The target is an HTH arsR-type domain-containing protein from Chloroflexota, and the binder is a 77-residue minibinder.

Target sequence: MDEKLKVLAQRQAELCKVFSNEQRILITWAIDECNCTVSKIAEAIGSSLQNTSQHLNLMRDKGVLASRREGREIYYRIIEDEAVQNCQVVKSHPSLFTQKENYHD

Starting binder sequence, the first parent sequence: QSELYERLNAEVNAVYERLENGGPPEESGRRFEEVYAAAFAEASPEQAESVRGHLETHGAVFDILLERVERAAAASQ

Structure prediction before any mutation:
Amino acid sequence: MDEKLKVLAQRQAELCKVFSNEQRILITWAIDECNCTVSKIAEAIGSSLQNTSQHLNLMRDKGVLASRREGREIYYRIIEDEAVQNCQVVKSHPSLFTQKENYHD
Amino acid sequence: QSELYERLNAEVNAVYERLENGGPPEESGRRFEEVYAAAFAEASPEQAESVRGHLETHGAVFDILLERVERAAAASQ
Repeated sequence: MDEKLKVLAQRQAELCKVFSNEQRILITWAIDECNCTVSKIAEAIGSSLQNTSQHLNLMRDKGVLASRREGREIYYRIIEDEAVQNCQVVKSHPSLFTQKENYHD
Repeated sequence: QSELYERLNAEVNAVYERLENGGPPEESGRRFEEVYAAAFAEASPEQAESVRGHLETHGAVFDILLERVERAAAASQ
């Protein structure tokens, strides 16, 4: 097997692990809609600041998010890496801020 | 899956909990600094950038929680 293919497969497996969590999927969708701070993300996904920050740190460590400091605020964005941008969670998703359909209540 | 990062998260969460449960804010701030000083001392050069990122994110959260605690104390005056 081509060693380059093994490296690509390992990267894909890591990305799958990142996106195998509901909260991290919601974070991805929230960030795609705004240049978001920790507070904004926590509010958008309905989670505590503490839980949200742990997910953000994991996602940055795994190379899915980048952060930028502006004054006292830390902002997050999805990185421009080809492997990340090609993940279905990133490419195609419902809008968290505009999707309010109630389809079975 | 670094054991360092898991321990760092657990220790920071304990700081958050003490602050929110009425622990003295100066003590919580001192403990937060101690947690990160120890993490940087343990971190390899390759881990140091990640620890700095953790510090930035958790620090922002700590500042928010501190402000909430201080606001609540002022309101009870």

Every structure and every binding outcome described here comes from computation; none has been measured in a laboratory.

Problem: Val61 sits in helix 3 of the binder. What happens if it becomes a glutamate, Val61Glu?

Solution: Val61Glu is strongly disfavored by the calculation, so the parent sequence stays as it was. In the parent, Val61 packs against the target's Leu49, one greasy side chain against another. With Glu61 the model no longer settles on a trustworthy placement, so no new contact can be described. A likely reason is polarity: a charged side chain is a poor partner for leucine.

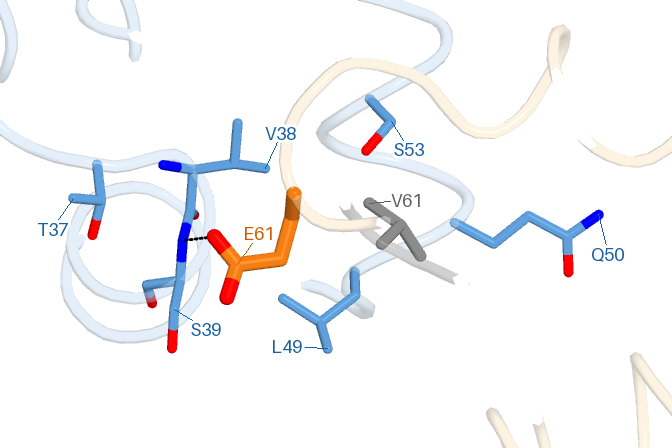
Close-up of Val61Glu, with the old side chain in gray, the new one in orange and target residues, including Val38, Leu49 and Ser53, in blue. These views use one predicted model apiece and draw its polar contacts as dashes; the text counts only contacts that most of the models share.

Problem: Thr57 is also in helix 3. What does Thr57Ile, which trades a small polar side chain for a larger hydrophobic one, do to the parent sequence?

Solution: Predicted affinity decreases sharply, and the edit is dropped. Thr57 packs on the target's Ser53, Asn57 and Tyr76, and hydrogen-bonds to Asn57, Arg60 and Tyr76. Isoleucine's side chain cannot form hydrogen bonds, which may contribute. Since the binder's placement becomes unreliable, though, the contacts cannot show whether that is the main cause.

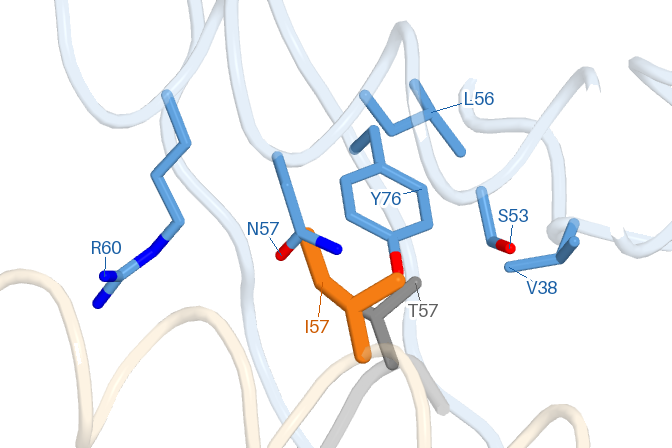
Close-up of Thr57Ile, with target residues Val38, Ser53, Leu56, Asn57, Arg60 and Tyr76.

Problem: Ala60 is a small residue in helix 3. Does trimming it to glycine, Ala60Gly, matter?

Solution: The calculation disfavors this edit by a wide margin, and alanine stays. Ala60 has only a marginal contact with the target's Ile74, and the glycine version gives no dependable placement. Losing so slight a contact does not explain so large a drop, and the cause remains open.

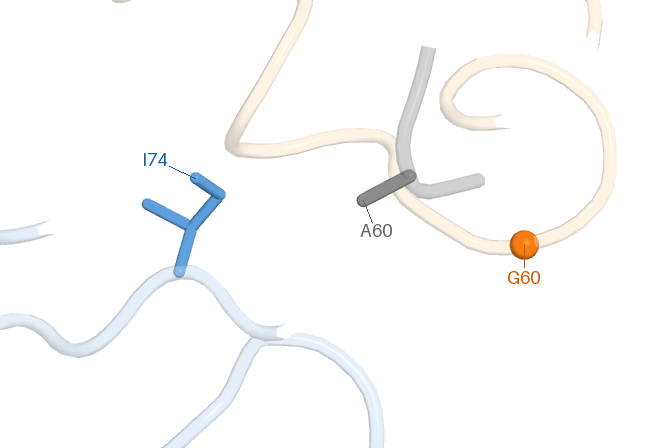
Close-up of Ala60Gly, the variant laid onto the earlier design's pose, with target residue Ile74.

Problem: His54 lies nearer the start of helix 3. How does the parent sequence respond to a longer, positively charged side chain there, His54Lys?

Solution: Predicted affinity decreases, and the parent sequence is unchanged. His54 packs on the target's Asn57 and Asp61 and hydrogen-bonds to Asp61. Lysine's positive charge might seem a good match for the negative Asp61, yet the model finds no reliable arrangement for it. Opposite charge alone is apparently not enough to replace histidine here.

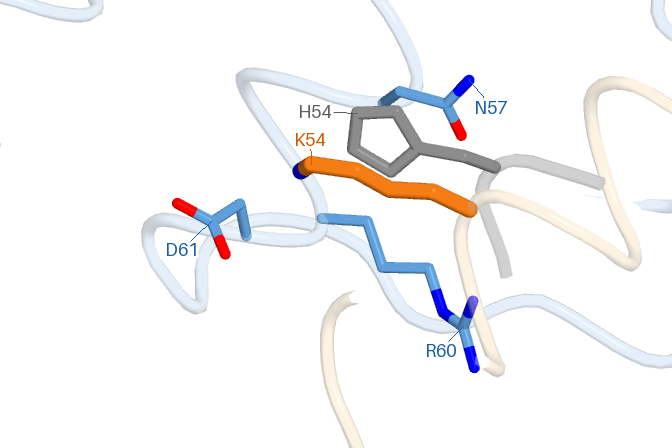
Close-up of His54Lys, with target residues Asn57, Arg60 and Asp61.

Problem: Tyr36 is in helix 2 of the binder. What does removing its hydroxyl group, Tyr36Phe, do?

Solution: Tyr36Phe is favored by the calculation and is carried forward, so the parent sequence now has Phe36. Neither the old side chain nor the new one has a lasting contact with the target. The gain therefore cannot be read from contacts at this position.

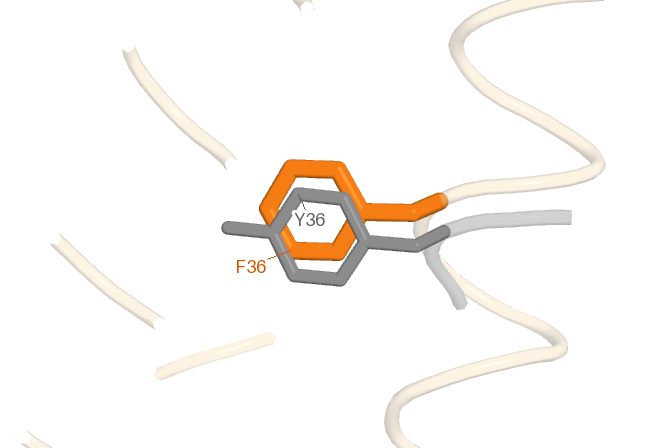
Close-up of Tyr36Phe, where no target residue is close enough to be drawn.

Problem: Glu56 is a charged residue in helix 3. Can it be exchanged for proline, Glu56Pro?

Solution: No, according to the calculation, which disfavors the edit strongly; Glu56 is kept. In the parent sequence this glutamate forms a salt bridge with the target's Arg60 and a hydrogen bond to Ser67. Proline's side chain has no charge and can do neither, which probably accounts for part of the loss. The variant's own placement is too uncertain to interpret.

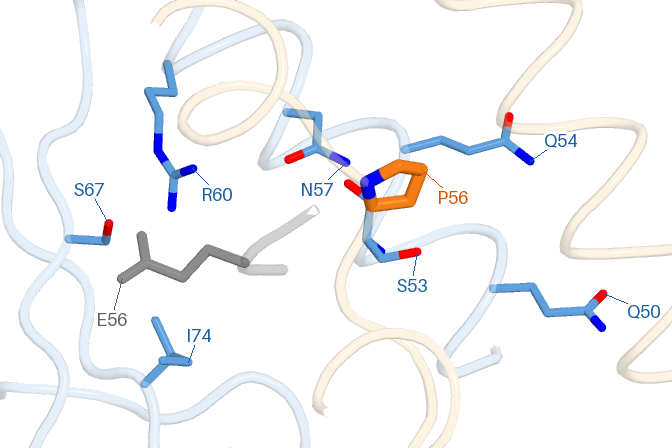
Close-up of Glu56Pro, the variant laid onto the earlier design's pose, with target residues including Asn57, Arg60 and Ser67.

Problem: The parent sequence has changed since Thr57Ile was first tried. Does the same edit, Thr57Ile, fare differently alongside Phe36?

Solution: It does not: predicted affinity again falls sharply, and Thr57 remains. In this parent, threonine packs on the target's Ser53 and Asn57 and hydrogen-bonds to Asn57, Arg60 and Tyr76. Once more, isoleucine leaves the model without a dependable placement. The lost hydrogen bonds may matter, but the contacts do not settle it.

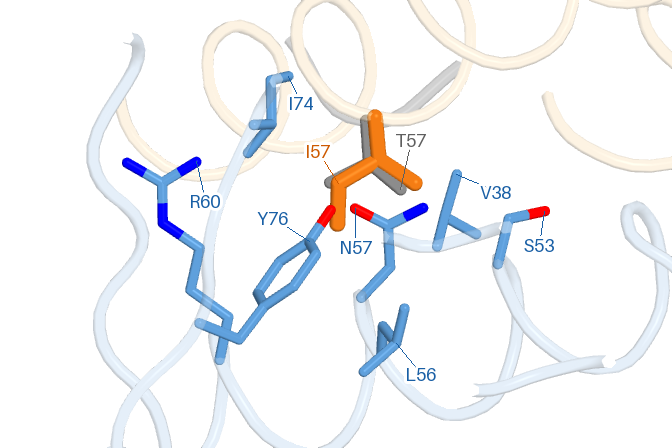
Close-up of Thr57Ile in the parent with Phe36, with target residues including Ser53, Asn57, Arg60 and Tyr76.

Problem: Two residues of helix 3 change together in this step, Val61Asn and Arg68Tyr. How does the pair do?

Solution: The pair is strongly disfavored, and neither edit is kept. Val61 packs on the target's Leu49, while Arg68 only grazes that same leucine. No reliable placement emerges for the double variant. Putting polar asparagine where valine met leucine is a plausible source of trouble, but with both edits made at once, the blame cannot be assigned.

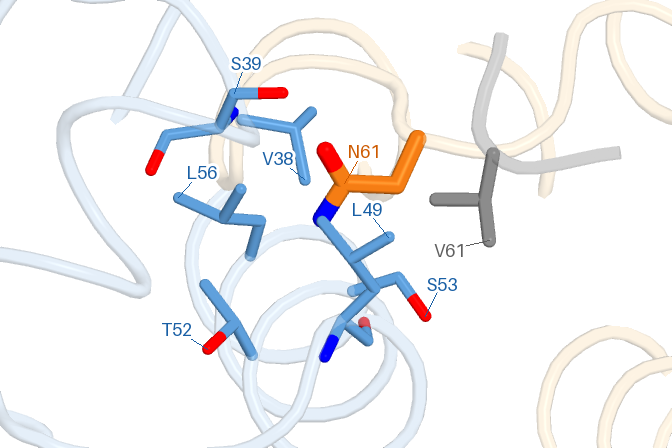
Close-up of Val61Asn, the variant laid onto the earlier design's pose, with target residues including Val38, Leu49 and Ser53.

Problem: What if His54 gives way to a purely hydrophobic side chain, His54Leu?

Solution: Predicted affinity decreases by a large amount, and histidine stays. His54 now packs on the target's Asn57 and hydrogen-bonds to Asp61. Leucine has a side chain of useful size but no polar group, so it cannot offer Asp61 a hydrogen bond, a likely factor in the result. The model gives no trustworthy new contacts.

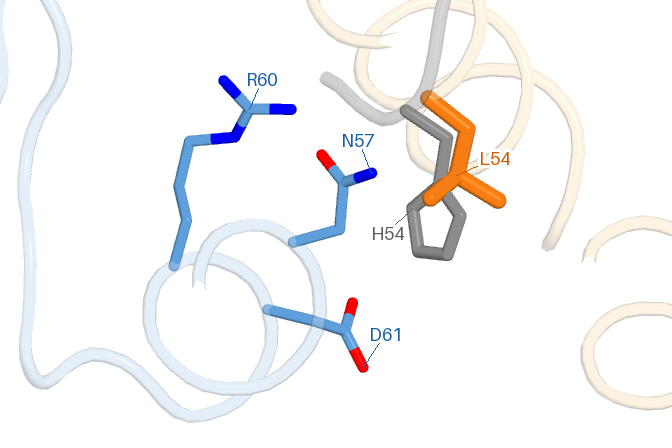
Close-up of His54Leu, with target residues Asn57, Arg60 and Asp61.

Problem: Glutamine is close to glutamate in size but carries no charge. Is Glu56Gln tolerated?

Solution: The calculation disfavors it heavily, and the parent sequence keeps Glu56. The glutamate's salt bridge with the target's Arg60 depends on its negative charge, which glutamine lacks; its hydrogen bond to Ser67 is one that glutamine could in principle make. This suggests the charge itself matters, although the variant has no confident placement to confirm it.

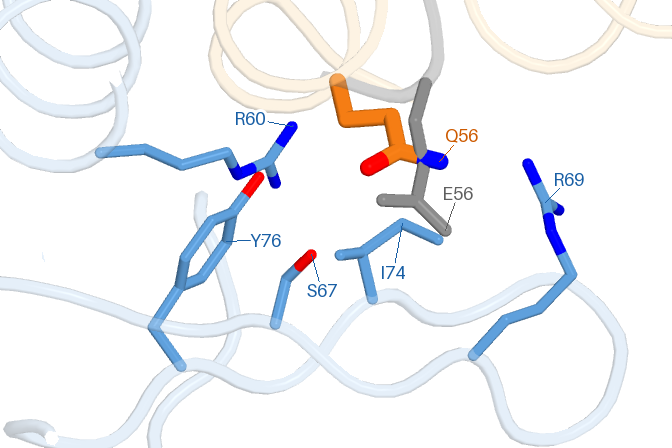
Close-up of Glu56Gln, the variant laid onto the earlier design's pose, with target residues Arg60, Ser67, Arg69, Ile74 and Tyr76.

Problem: Threonine is smaller than histidine but still polar. Does His54Thr preserve what this position does?

Solution: Only in part, and predicted affinity drops sharply, so the edit is not adopted. This time the contacts can be followed. Thr54 packs on and hydrogen-bonds to the target's Asn57, but the hydrogen bond from position 54 to Asp61 is gone. Elsewhere, the binder's Tyr5 gains a hydrogen bond to Asn57, His58 shifts from Asn57 to Ser53, and Thr57 loses its hydrogen bond to Asn57. The shorter side chain's loss of Asp61 is a reasonable explanation.

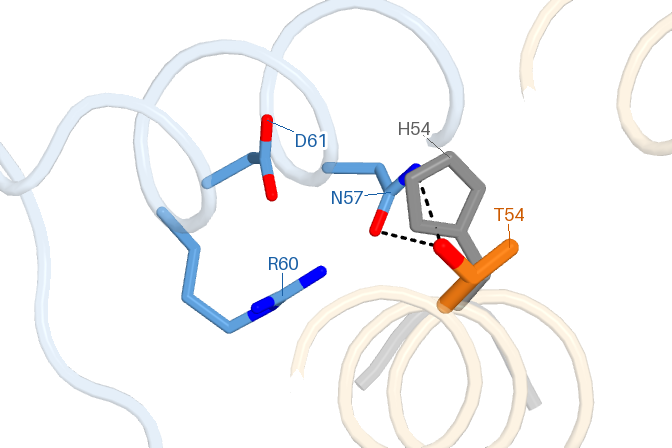
Close-up of His54Thr, with target residues Asn57, Arg60 and Asp61.

Problem: Arg68 lies toward the far end of helix 3. Does swapping one positive side chain for another, Arg68Lys, change anything?

Solution: The prediction is essentially unchanged, and the parent sequence keeps arginine. Arg68 has only a passing contact with the target's Leu49, and Lys68 has no lasting one. With the charge retained and so little contact to lose, a near-neutral outcome is unsurprising.

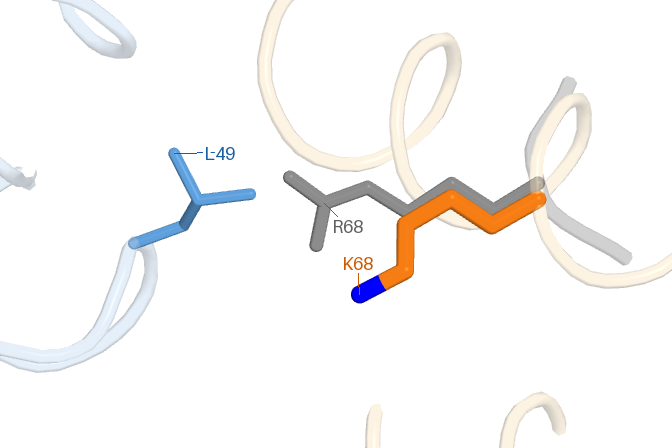
Close-up of Arg68Lys, with target residue Leu49.

Problem: This step combines Glu56Pro with His58Asp, both in helix 3. What does the pair do?

Solution: The pair is strongly disfavored, and the parent sequence stands. Glu56 contributes its salt bridge with the target's Arg60 and hydrogen bond to Ser67, while His58 hydrogen-bonds to Asn57. The double variant has no dependable placement. Glu56Pro was already heavily disfavored alone, so this step says little about His58Asp.

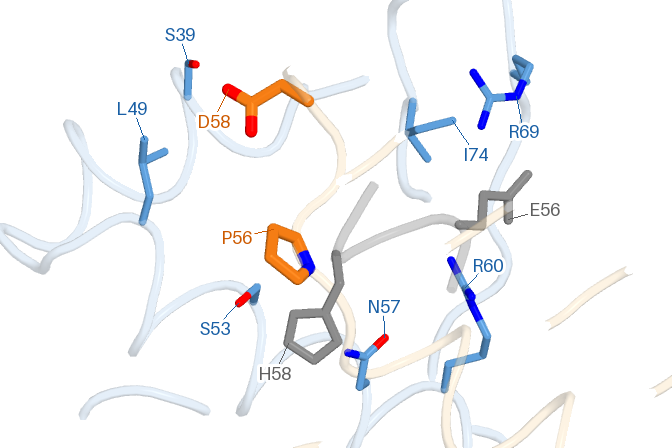
Close-up of His58Asp and Glu56Pro, the variant laid onto the earlier design's pose, with target residues including Ser53, Asn57 and Arg60.

Problem: Pro24 sits in a loop of the binder. What follows from making it a charged aspartate, Pro24Asp?

Solution: Predicted affinity decreases greatly, and proline is retained. Pro24 has no steady contact with the target, and the variant yields no reliable placement. Contacts therefore offer no explanation; the effect may lie within the binder itself, but that is not shown.

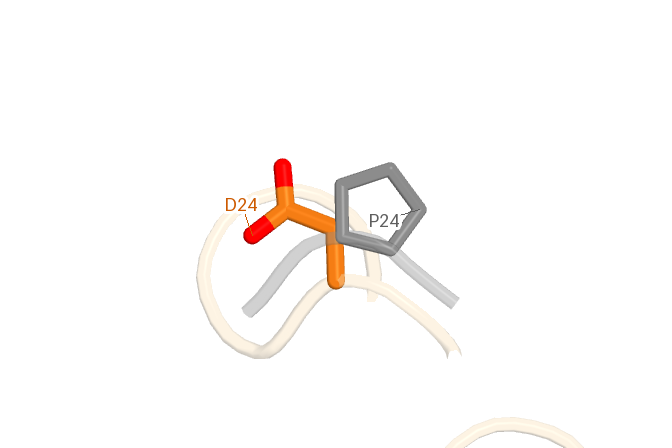
Close-up of Pro24Asp, the variant laid onto the earlier design's pose, where no target residue is close enough to be drawn.

Problem: Leu55 is in helix 3, among residues that do touch the target. What does the more polar Leu55His do?

Solution: Leu55His is favored by the calculation, and His55 joins Phe36 in the parent sequence. Neither leucine nor histidine makes a steady contact with the target at this position, so the reason for the gain is not visible at the interface.

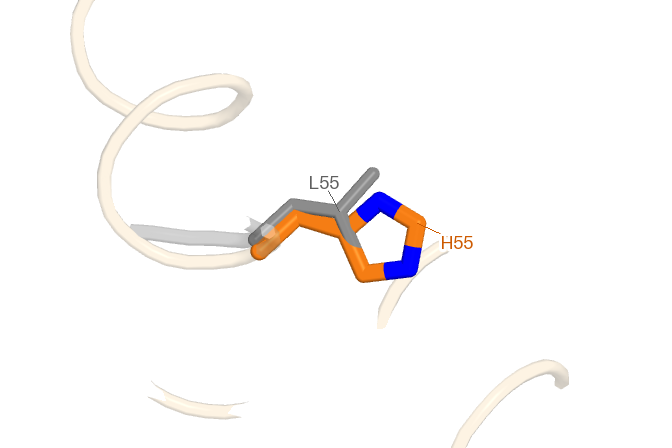
Close-up of Leu55His, where no target residue is close enough to be drawn.

Problem: Tyr16 in helix 1 and Arg68 in helix 3 change together here, as Tyr16Leu and Arg68Tyr. Is the combination an improvement?

Solution: It is disfavored, and both original residues stay. Leu16 still packs on the target's Gln50, as Tyr16 did, and Tyr68 grazes Leu49 much as Arg68 did. His58 even gains a hydrogen bond to Ser53. Losing tyrosine's aromatic ring may weaken the contact with Gln50, but the listed contacts barely change and the two edits cannot be separated.

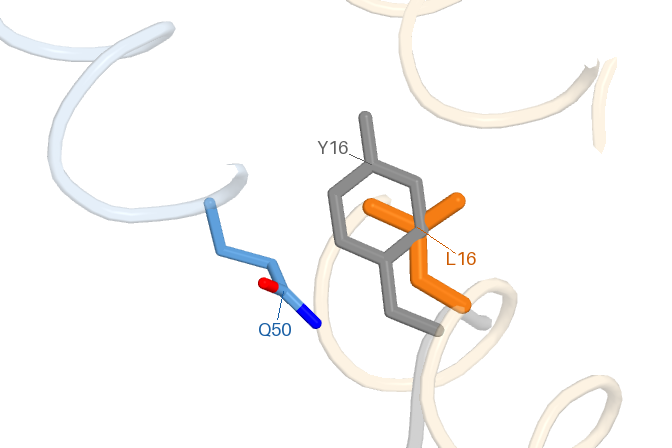
Close-up of Tyr16Leu, with target residue Gln50.

Problem: Helix 3 takes two edits at once, Ser50Asn and Thr57Leu. How does the parent sequence respond?

Solution: Predicted affinity increases, and both edits are carried forward. Ser50 hydrogen-bonds to the target's Asp61; Asn50 packs on it instead. Thr57 gives up its hydrogen bonds to Asn57, Arg60 and Tyr76, but Leu57 packs on Val38, Ser53, Leu56, Asn57 and Tyr76. Nearby, Val61 moves its packing from Leu49 to Val38, and the hydrogen bond from Gly53's backbone to Arg60 disappears. Broader hydrophobic contact probably offsets the lost polar ones, though the pair does not reveal each edit's share.

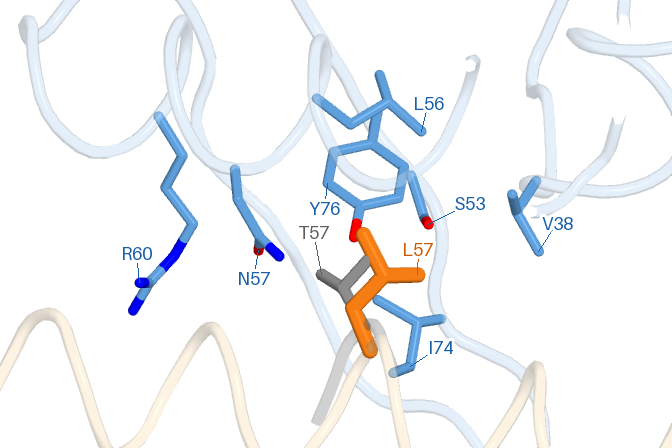
Close-up of Thr57Leu, with target residues including Val38, Ser53, Leu56, Asn57 and Tyr76.

Problem: Ile64 is further along helix 3. Does a same-sized hydrophobic side chain of different shape, Ile64Leu, make a difference?

Solution: The calculation sees practically none, and isoleucine stays in the parent sequence. Both side chains pack on the target's Leu49. Their similar size and equal lack of polarity fit that result.

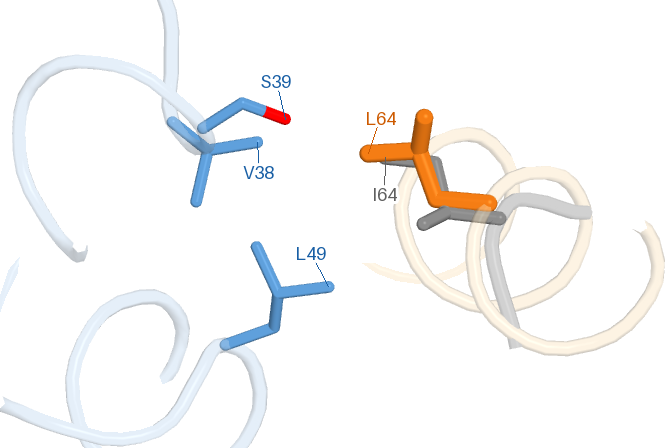
Close-up of Ile64Leu, with target residues Val38, Ser39 and Leu49.

The overall best is the parent sequence carrying Tyr36Phe, Leu55His, Ser50Asn and Thr57Leu, which the calculation favors by a large margin over the starting binder.

Final binder sequence: QSELYERLNAEVNAVYERLENGGPPEESGRRFEEVFAAAFAEASPEQAENVRGHHELHGAVFDILLERVERAAAASQ

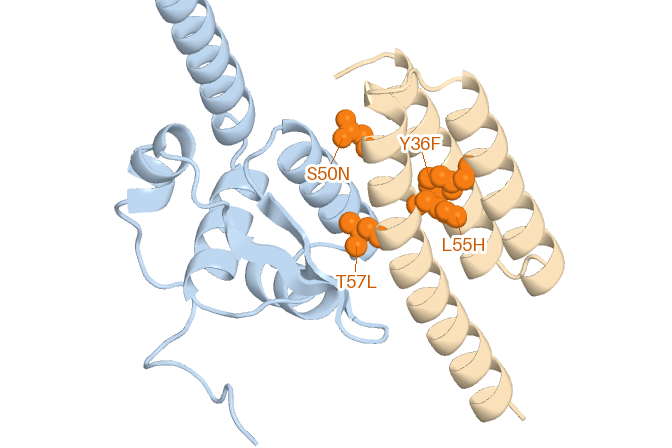
The whole final complex, with the target in pale blue, the binder in pale orange and the side chains that differ from the start as orange spheres.

What this target wants, as far as the predictions go, is a helix 3 that mixes hydrophobic and polar side chains, each in its place. Positions 57, 61 and 64 face the target's greasy residues. Leucine is favored at 57, where it reaches Val38, Leu56 and Tyr76, but it was tried only together with Asn50. Isoleucine is disfavored there in both parents tested, so being hydrophobic is not sufficient. Position 61 favors valine over glutamate, and probably over asparagine, which was tested only beside Arg68Tyr. Position 64 accepts isoleucine or leucine against Leu49.

The polar positions look more exacting. The predictions favor histidine at 54, near Asn57 and Asp61, over lysine, leucine or threonine. They favor a negative charge at 56, where glutamate pairs with Arg69 in the final model, having paired with Arg60 earlier; neutral glutamine and proline both do badly. His58 hydrogen-bonds to Asn57 and is worth keeping, though its own importance has not been isolated.

Helix 1 adds a smaller set of contacts: Asn9 and Asn13 with Gln54, and Tyr16 and Glu20 with Gln50. Keeping Tyr16 is the cautious choice, since leucine was tried there only alongside another edit.

Residues with little or no contact still deserve care. The predictions favor keeping Ala60 and Pro24, favor phenylalanine at 36 and histidine at 55, and are indifferent between arginine and lysine at 68. The edits to avoid most clearly are a charge at 61, the loss of charge at 56, and any of the tested replacements for His54.